# Side-chain replacements in an antibody against a fumarase C C-terminal domain protein

A glycine in a short loop between two helices was the most distinctive residue of this site, offering bare backbone amid leucines and isoleucines. The target was a bacterial fumarase C C-terminal domain-containing protein, and the binder was an antibody Fv.

Target sequence: MGLEARKDNIKRHLEDSLMTVTALTPKLGYDRAVQVAMTAFEKNISLREAVIILGLLSAEEFDDAVKFERMLGYKR

Starting design: VH: QVQLQQSGPELVKPGASVKISCKASGYNFIDKFINWVKQRPGQGLEWIGRIVAVRDHTNYSEKFKGKATLTADKSSSTAYMHLSSLTSVDSAVYFCARQGTGGGSFNPMDYWGQGTSVTVSS VL: DILLTQSPAILSVSPGERVSLSCRASQSISDKLHWYQQRTNGSPRPLIKYASTLESGIPSRFSGSGSGTDFTLNINSVESEDIADYFCQQSFGMIDTFGAGTKLELK

Predicted complex (target, then binder):
Amino acid sequence: MGLEARKDNIKRHLEDSLMTVTALTPKLGYDRAVQVAMTAFEKNISLREAVIILGLLSAEEFDDAVKFERMLGYKR
Amino acid sequence: QVQLQQSGPELVKPGASVKISCKASGYNFIDKFINWVKQRPGQGLEWIGRIVAVRDHTNYSEKFKGKATLTADKSSSTAYMHLSSLTSVDSAVYFCARQGTGGGSFNPMDYWGQGTSVTVSS
Amino acid sequence: DILLTQSPAILSVSPGERVSLSCRASQSISDKLHWYQQRTNGSPRPLIKYASTLESGIPSRFSGSGSGTDFTLNINSVESEDIADYFCQQSFGMIDTFGAGTKLELK
């Protein structure tokens, strides 16, 4: 596995975080959305869990934000 | 219907420990915090700390670090507070209270347990 | 920790009077201030959230105001059932605190 497999895993996490930051930014602003992503990474927890422990969103608000982003679709 | 049901009264000797439970029902337990609040007879409310069953993430009042330990059990939807090395100043009613998050902050404590009386006597 | 100072400590009133209870924070807490009522031998119940929003089921004679450091709970016309202790609580940041409370009694 080595270092190259770790880089691939880190890249996937960053890409997933970018999607979530986009979904959360209307509710939280960019700086707080990034804080959520960094907290989830540092603590090895889900983004949903991170918004709750930071006291930023309800579970329902998170789920709605992510669902709304999916409804807008992917540009690709 | 949201309910928080606490364990019954405790009468203990100085130096002992006690573990108080708070069983939650009527909502998804892992989605909201449980706070613990102390009230000595005839006195106000003191915030001890809170826990959410997300890897048992906690926040503690500095005053209660080393005195109180908060844990949670997802499978039984129950939060616990362990109080150690009890003395007379620990005699109080202890409440658990649910707290949501949202709108960029922790929300008010919307549902409260009935309280658990702890009496430390020699 | 953010200190909340409530005044007065005890307030004696006649039924029908308007009362104002004060809560002052040691630093700005924006609107993150909540009010609770606790009747004798009861558990606290929320009255006002975020300084001014009335909780569901709370009578309209209760209102709240303020932002930053200075907050007020008003009871427009006190009724006998309003005899209780009133606490403010802040949820600014990760550590909550309560004020020491105001005891409301009838003359």
């Amino acid at each position: 596995m080595g270092l190259e497999a770790r880089k691939d895993n880190i890249k996937r996490h960053l890409e997933d975080s970018l999607m979530t930051v986009t979904a959360l930014t209307p509710k939280l602003g960019y700086d707080r959305a990034v804080q959520v992503a960094m907290t989830a990474f540092e603590k090895n927890i889900s983004l949903r869990e991170a918004v709750i422990i930071l006291g930023l969103l309800s579970a329902e608000e998170f789920d709605d934000a992510v669902k709304f982003e999916r409804m807008l679709g992917y540009k690709r | 219907q949201v309910q928080l049901q606490q364990s019954g009264p405790e009468l203990v000797k100085p130096g002992a420990s006690v573990k108080i439970s708070c069983k939650a029902s009527g909502y998804n337990f892992i989605d909201k915090f449980i706070n613990w609040v102390k009230q000595r007879p005839g006195q106000g409310l003191e915030w001890i700390g809170r826990i959410v069953a997300v890897r048992d993430h906690t926040n503690y009042s500095e005053k209660f670090k080393g005195k109180a330990t908060l844990t949670a059990d997802k499978s039984s939807s129950t939060a616990y507070m362990h109080l150690s090395s009890l003395t007379s100043v620990d005699s109080a009613v202890y409440f658990c209270a649910r707290q949501g998050t949202g709108g960029g902050s922790f929300n008010p404590m919307d549902y409260w347990g009935q309280g658990t009386s702890v009496t430390v006597s020699s | 920790d953010i200190l909340l100072t409530q005044s007065p400590a005890i307030l004696s009133v006649s039924p029908g009077e308007r009362v104002s209870l004060s809560c002052r924070a040691s630093q700005s807490i924006s609107d993150k201030l909540h009010w609770y009522q606790q009747r004798t031998n009861g558990s606290p119940r929320p009255l006002i959230k975020y300084a001014s929003t009335l909780e569901s089921g709370i009578p309209s004679r209760f209102s709240g105001s303020g932002s930053g450091t200075d907050f007020t709970l008003n009871i427009n016309s006190v009724e006998s059932e309003d005899i209780a202790d009133y606490f403010c609580q802040q949820s600014f940041g990760m550590i909550d605190t309560f004020g020491a409370g105001t005891k409301l009694e009838l003359k």

All structures and binding outcomes here were computed predictions of the interface, and none was checked by experiment. H: and L: mark the antibody's heavy and light chains, while target residues have no prefix. Numbering runs sequentially along each chain rather than by an antibody scheme.

At the start, CDR-H3 lay along that glycine, Gly55, and its neighbours, with H:Ser105, H:Gly104 and H:Thr101 forming backbone hydrogen bonds to Gly55, Leu56 and Ser58, respectively. H:Phe33, H:Val54 and H:His57 gathered around Ile53, and H:Asp31 formed a salt bridge with Arg48.

## H:phenylalanine 33 to tyrosine and H:valine 54 to isoleucine

With H:Tyr33 and H:Ile54, the mutant was expected to be a stronger binder than the start and became the current lead. The tyrosine kept the ring's contacts with Ile52 and Ile53 and added a hydrogen bond to the Ile53 backbone. The isoleucine, one carbon larger than valine, still met Glu49 and Ile53 but also reached the hydrophobic Ile45 and Ile52. Elsewhere, the H:Gly103 backbone gained a hydrogen bond to Glu61. Either replacement could have supplied the benefit.

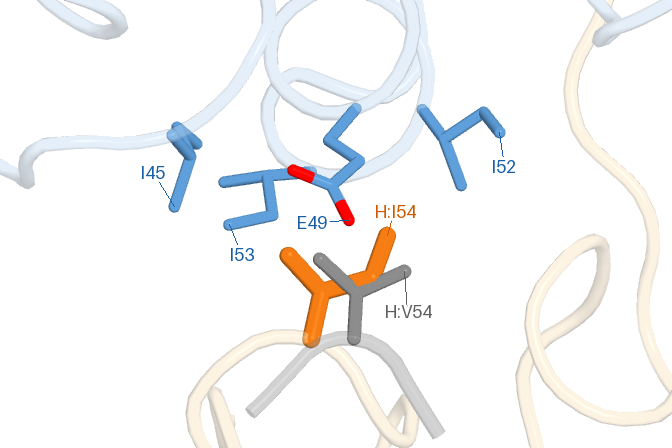
H:valine 54 (gray) to isoleucine (orange), with target residues Ile45, Glu49, Ile52 and Ile53 in blue. Each close-up shows one of several predicted models, with close polar atoms joined by dashes; a bond that most other predictions lack is treated as absent in the text.

## H:aspartate 31 to glutamate and H:glycine 104 to leucine

Combining H:Glu31 with H:Leu104 was expected to give a much weaker binder than the current lead, so the pair was dropped. The aspartate had paired with Arg48 and rested against Ala59, and the glycine had bonded to the Leu56 backbone. The mutant could not be placed reliably on the target, leaving no new contacts to explain the loss.

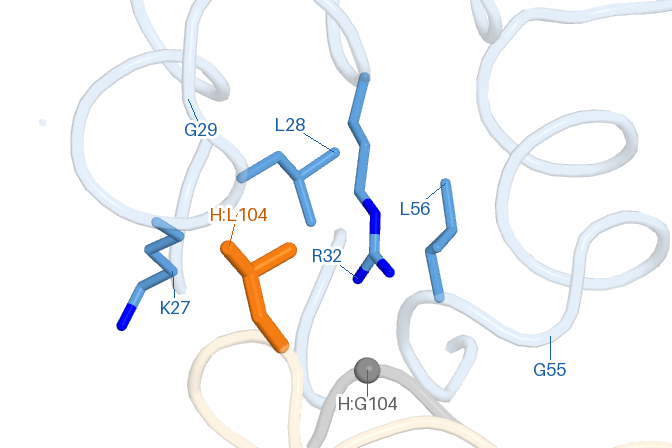
H:glycine 104 to leucine, near Lys27, Leu28, Arg32 and Leu56.

## H:glycine 103 to glutamate and H:serine 105 to proline

A far weaker binder was predicted from H:Glu103 and H:Pro105, and the current lead stayed. The original residues had used their backbones to bond with Glu61 and Gly55, respectively. No dependable model of the complex emerged. Proline lacks an amide hydrogen and restricts loop shape, while the new glutamate may have been repelled by Glu61.

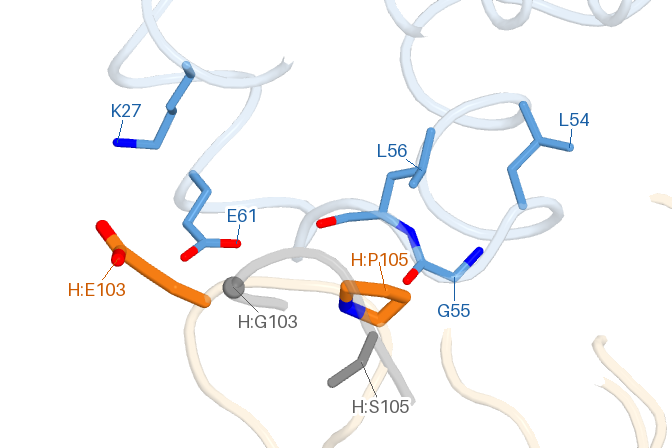
H:glycine 103 to glutamate and H:serine 105 to proline, overlaid on the earlier pose beside Gly55, Leu56 and Glu61.

## H:isoleucine 30 to threonine and H:aspartate 31 to glutamate

The mutant carrying H:Thr30 and H:Glu31 was expected to be a stronger binder, and both replacements were carried forward. The isoleucine had only grazed Ile52, and the threonine made no lasting target contact. The longer glutamate preserved the Arg48 salt bridge and the Ala59 contact, while H:Tyr33 lost its packing against Ile52. These contacts did not explain the gain, though they showed that glutamate could fit here.

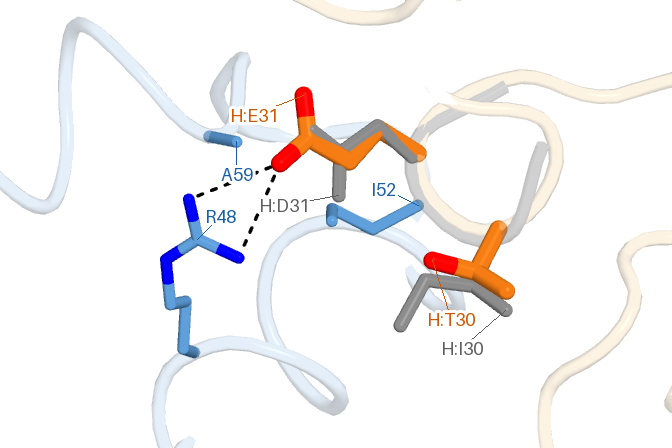
H:isoleucine 30 to threonine and H:aspartate 31 to glutamate, with Arg48, Ile52 and Ala59.

## H:threonine 101 to leucine and H:glycine 102 to leucine

Leucines at both positions were expected to make a much weaker binder and were not kept. H:Thr101 had sat against Gly55 and hydrogen-bonded to the backbones of Leu57 and Ser58, while H:Gly102 skimmed Leu56, Leu57, Ser58 and Glu61. The mutant's placement was uncertain. Losing the threonine hydroxyl, or crowding a stretch so close to the target backbone, could have been responsible.

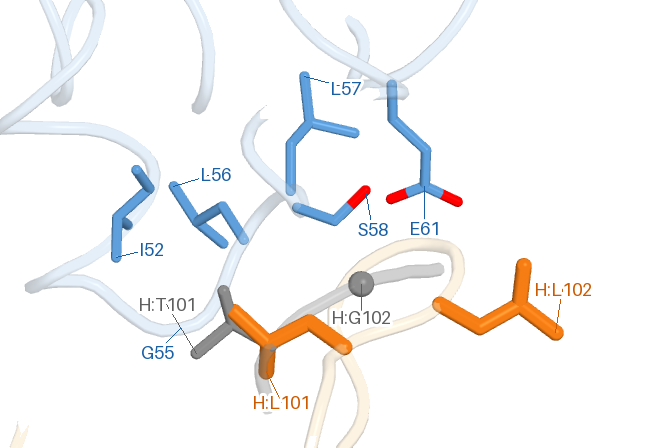
H:threonine 101 to leucine and H:glycine 102 to leucine, beside Gly55, Leu56, Leu57 and Ser58.

## H:isoleucine 54 to leucine and H:phenylalanine 106 to proline

Bringing in H:Leu54 and H:Pro106 gave a predicted far weaker binder, which was set aside. The leucine held Glu49 and Ile52 but lost Ile45 and Ile53. The proline only brushed Leu54 and Gly55, where the phenyl ring had packed.

H:Arg55 traded its hydrogen bond to the Asn44 backbone for a salt bridge with Glu49, and H:Thr101 lost its Gly55 contact and Leu57 bond. New packing by H:Glu31 against Ile52 and H:Thr101 against Ser58 apparently did not compensate.

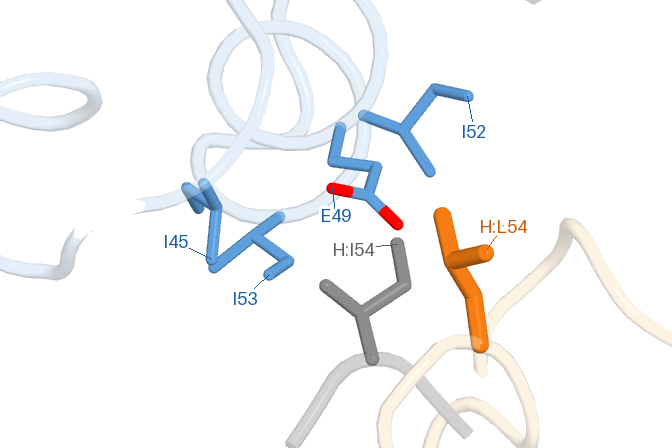
H:isoleucine 54 to leucine, among Ile45, Glu49, Ile52 and Ile53.

## H:glycine 104 to leucine and L:serine 30 to glutamate

With H:Leu104 and L:Glu30, a stronger binder was expected, and this mutant became the current lead. The leucine retained the backbone bond to Leu56 and added packing against Leu28 and Arg32, which glycine had no side chain to reach. Neither L:Ser30 nor L:Glu30 engaged the target steadily, so the leucine seemed the likelier contributor, although it was not tested alone.

H:Glu31 and H:Leu104 had fared badly together earlier, in a mutant lacking only H:Thr30 and L:Glu30. The surrounding sequence apparently mattered in a way the contacts did not reveal.

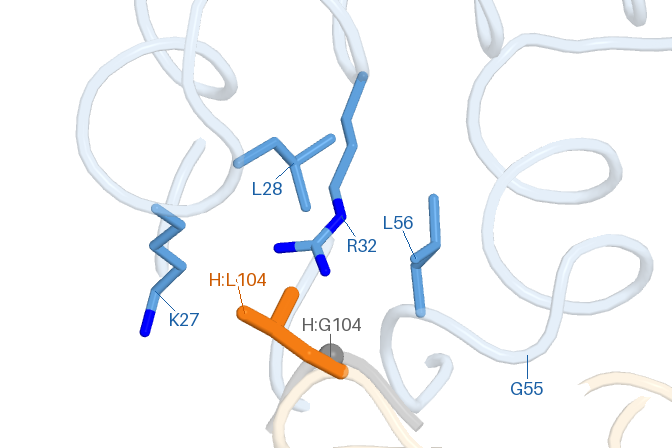
H:glycine 104 to leucine, with Leu28, Arg32, Gly55 and Leu56.

## H:leucine 104 to glutamate and H:serine 105 to tryptophan

The H:Glu104 and H:Trp105 mutant was expected to be a much weaker binder and was discarded. The old residues had supplied packing against Leu28 and Arg32 and backbone bonds to Leu56 and Gly55. Without a trustworthy new pose, the cause could only be inferred: a charge beside Leu28, or a bulky indole that disturbed the backbone pairing.

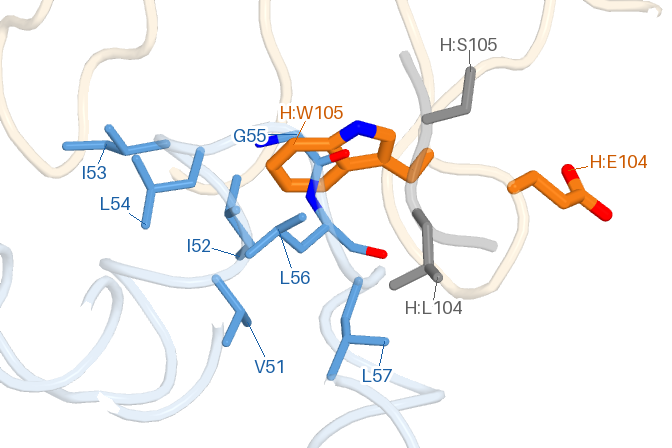
H:leucine 104 to glutamate and H:serine 105 to tryptophan, overlaid on the earlier pose along Val51 through Leu57.

## H:threonine 101 to asparagine and H:glycine 102 to glutamine

For H:Asn101 with H:Gln102, the prediction was a far weaker binder, leaving the current lead unchanged. The close fit along Gly55 through Ser58 gave way to an unresolved pose. Polar residues had now done as poorly as leucines here, suggesting that size or shape mattered more than polarity.

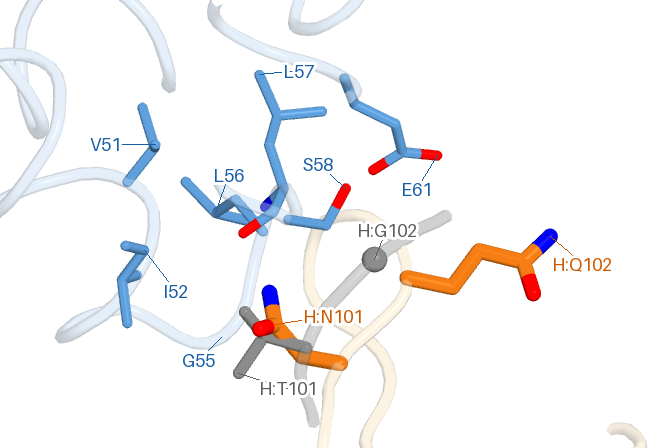
H:threonine 101 to asparagine and H:glycine 102 to glutamine, overlaid on the earlier pose near Gly55, Leu57, Ser58 and Glu61.

## H:histidine 57 to tyrosine and H:phenylalanine 106 to proline

Together, H:Tyr57 and H:Pro106 were expected to yield a much weaker binder, and neither was retained. The tyrosine kept the histidine's Ile53 contact and added Lys43, but the proline lost Leu54 and scarcely reached Gly55. The antibody shifted, costing H:Tyr33 its packing against Ile53 and H:Ile54 its hold on Ile45 and Ile52. Shared by two poor mutants, the proline was the likelier cause.

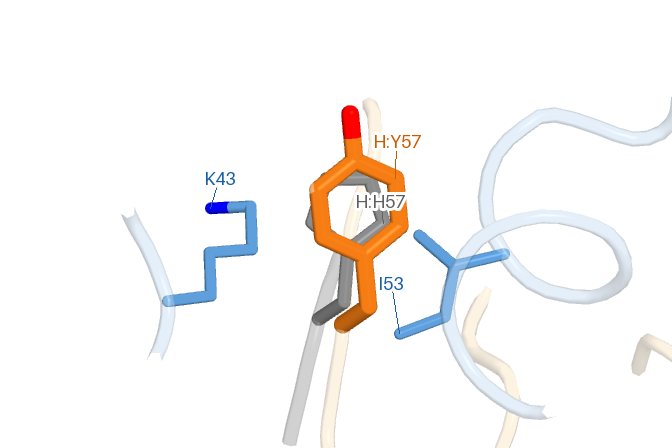
H:histidine 57 to tyrosine, with Lys43 and Ile53.

## H:tyrosine 33 to histidine and H:serine 105 to glutamate

Introducing H:His33 and H:Glu105 produced what was expected to be a far weaker binder, so the current lead stood. The tyrosine had both packed against and bonded to Ile53, and the serine had paired with the Gly55 backbone. The new contacts could not be modelled with confidence. A smaller, more polar ring may have suited Ile53 less well, or glutamate may have been too large a substitute for serine.

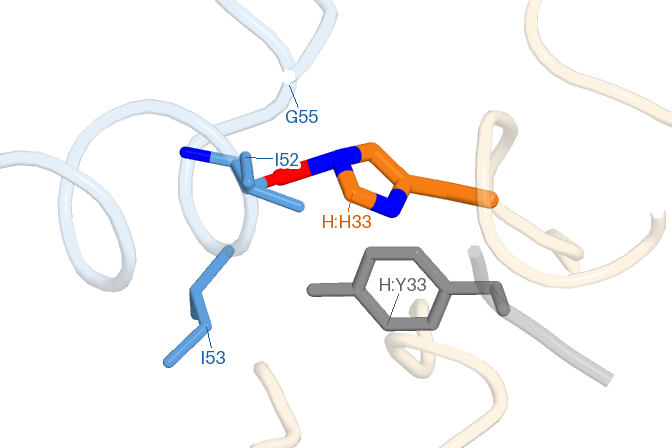
H:tyrosine 33 to histidine, near Ile52, Ile53 and Gly55.

## H:isoleucine 54 to leucine and H:phenylalanine 106 to tyrosine

A much weaker binder was expected from H:Leu54 with H:Tyr106, and the pair was dropped. The tyrosine preserved the ring's contacts with Leu54 and Gly55 and even added hydrogen bonds to the Ile53 and Gly55 backbones. However, the leucine again lost Ile45 and Ile53, H:Arg55 again swapped Asn44 for Glu49, and H:Tyr33 stopped packing against Ile53. The recurring pattern suggested that isoleucine's branching fitted this patch better than leucine's.

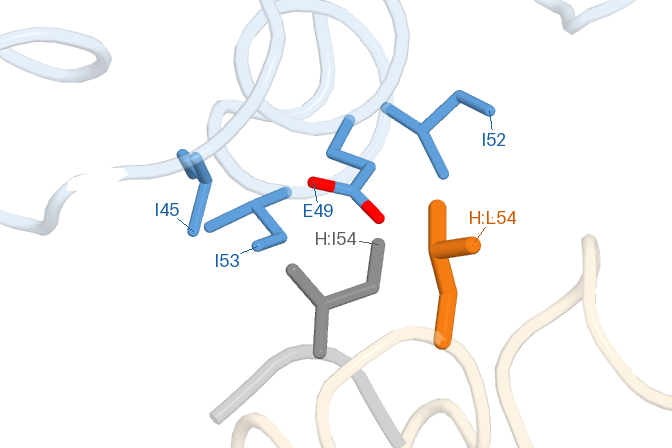
H:isoleucine 54 to leucine, facing Ile45, Glu49, Ile52 and Ile53.

## H:isoleucine 54 to phenylalanine and H:threonine 101 to valine

The mutant with H:Phe54 and H:Val101 was predicted to be a far weaker binder and went no further. It had no reliable binding position. Valine resembles threonine in shape but lacks the hydroxyl to bond with the Leu57 backbone, and phenylalanine may have overfilled the space among Ile45, Ile52 and Ile53. The two effects could not be separated.

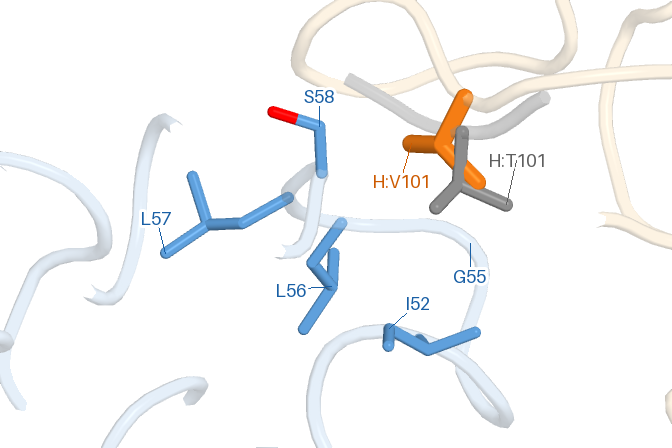
H:threonine 101 to valine, overlaid on the earlier pose beside Gly55, Leu57 and Ser58.

## H:isoleucine 54 to valine and H:glycine 102 to serine

Pairing H:Val54 with H:Ser102 was expected to make a much weaker binder, and the current lead remained. Its pose was too uncertain to interpret. Valine had reached fewer target residues than isoleucine in the starting design but had still docked, hinting that even a small side chain was unwelcome where H:Gly102 passed Leu56 through Ser58.

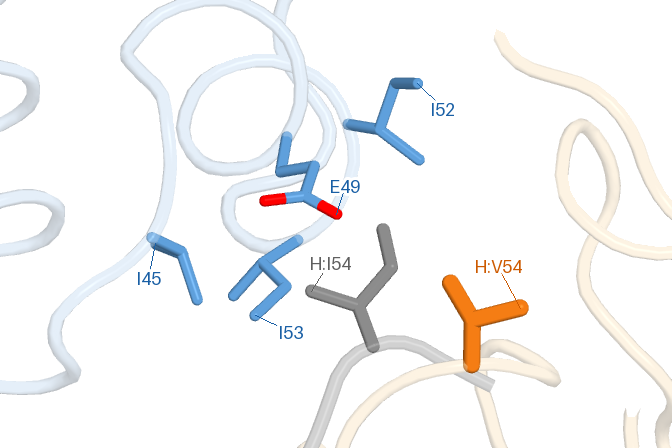
H:isoleucine 54 to valine, with Ile45, Glu49, Ile52 and Ile53.

## H:tyrosine 33 to phenylalanine and H:phenylalanine 106 to isoleucine

With H:Phe33 and H:Ile106, the mutant was expected to be a comparable binder and did not displace the current lead. The phenylalanine stayed against Ile53 without the hydrogen bond, and the isoleucine kept Gly55 but lost Leu54. Neither the H:Tyr33 hydroxyl nor the H:Phe106 ring therefore appeared essential, at least in this combination.

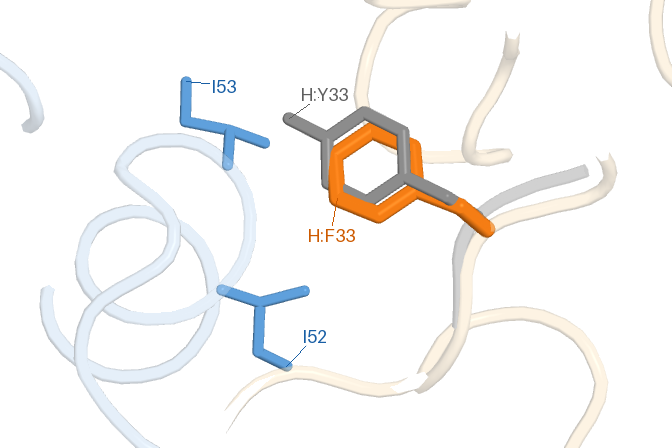
H:tyrosine 33 to phenylalanine, beside Ile52 and Ile53.

## The final design and the target's preferences

The best design overall was the mutant that introduced H:Leu104 and L:Glu30, having inherited H:Thr30, H:Glu31, H:Tyr33 and H:Ile54. It was expected to be a much stronger binder than the start, and its interface was modelled with confidence.

Final design: VH: QVQLQQSGPELVKPGASVKISCKASGYNFTEKYINWVKQRPGQGLEWIGRIVAIRDHTNYSEKFKGKATLTADKSSSTAYMHLSSLTSVDSAVYFCARQGTGGLSFNPMDYWGQGTSVTVSS VL: DILLTQSPAILSVSPGERVSLSCRASQSIEDKLHWYQQRTNGSPRPLIKYASTLESGIPSRFSGSGSGTDFTLNINSVESEDIADYFCQQSFGMIDTFGAGTKLELK

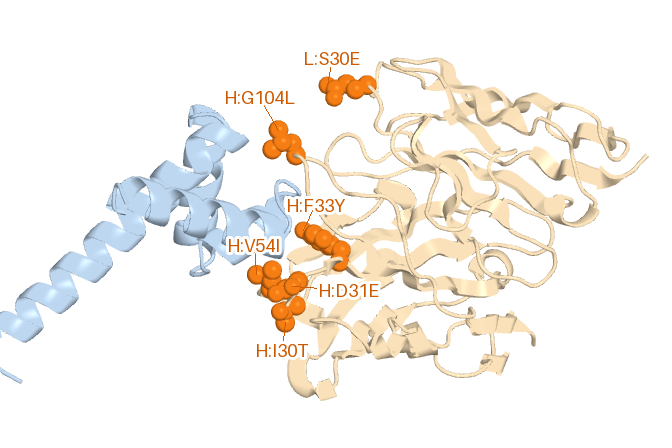
The final complex, with the target pale blue, the antibody pale orange and side chains that differ from the start as orange spheres.

The predictions favored a binder that covered the Ile45, Ile52 and Ile53 patch while pairing with the backbone from Gly55 to Ser58. On the patch, that meant isoleucine at H:54 and tyrosine or phenylalanine at H:33, supported by H:Arg55 and H:His57, with an acidic residue at H:31 facing Arg48. Along the loop, it meant threonine at H:101, glycines at H:102 and H:103, and a small serine at H:105. Hydrophobic bulk fitted at H:106 and, in the final sequence context, at H:104, where leucine reached Leu28 and Arg32.

The predictions disfavored mutants with proline at H:105 or H:106, leucine or phenylalanine at H:54, larger residues at H:101 and H:102, tryptophan at H:105, or glutamate from H:103 to H:105. Because every mutant carried two replacements, each of these single-position preferences remained an inference.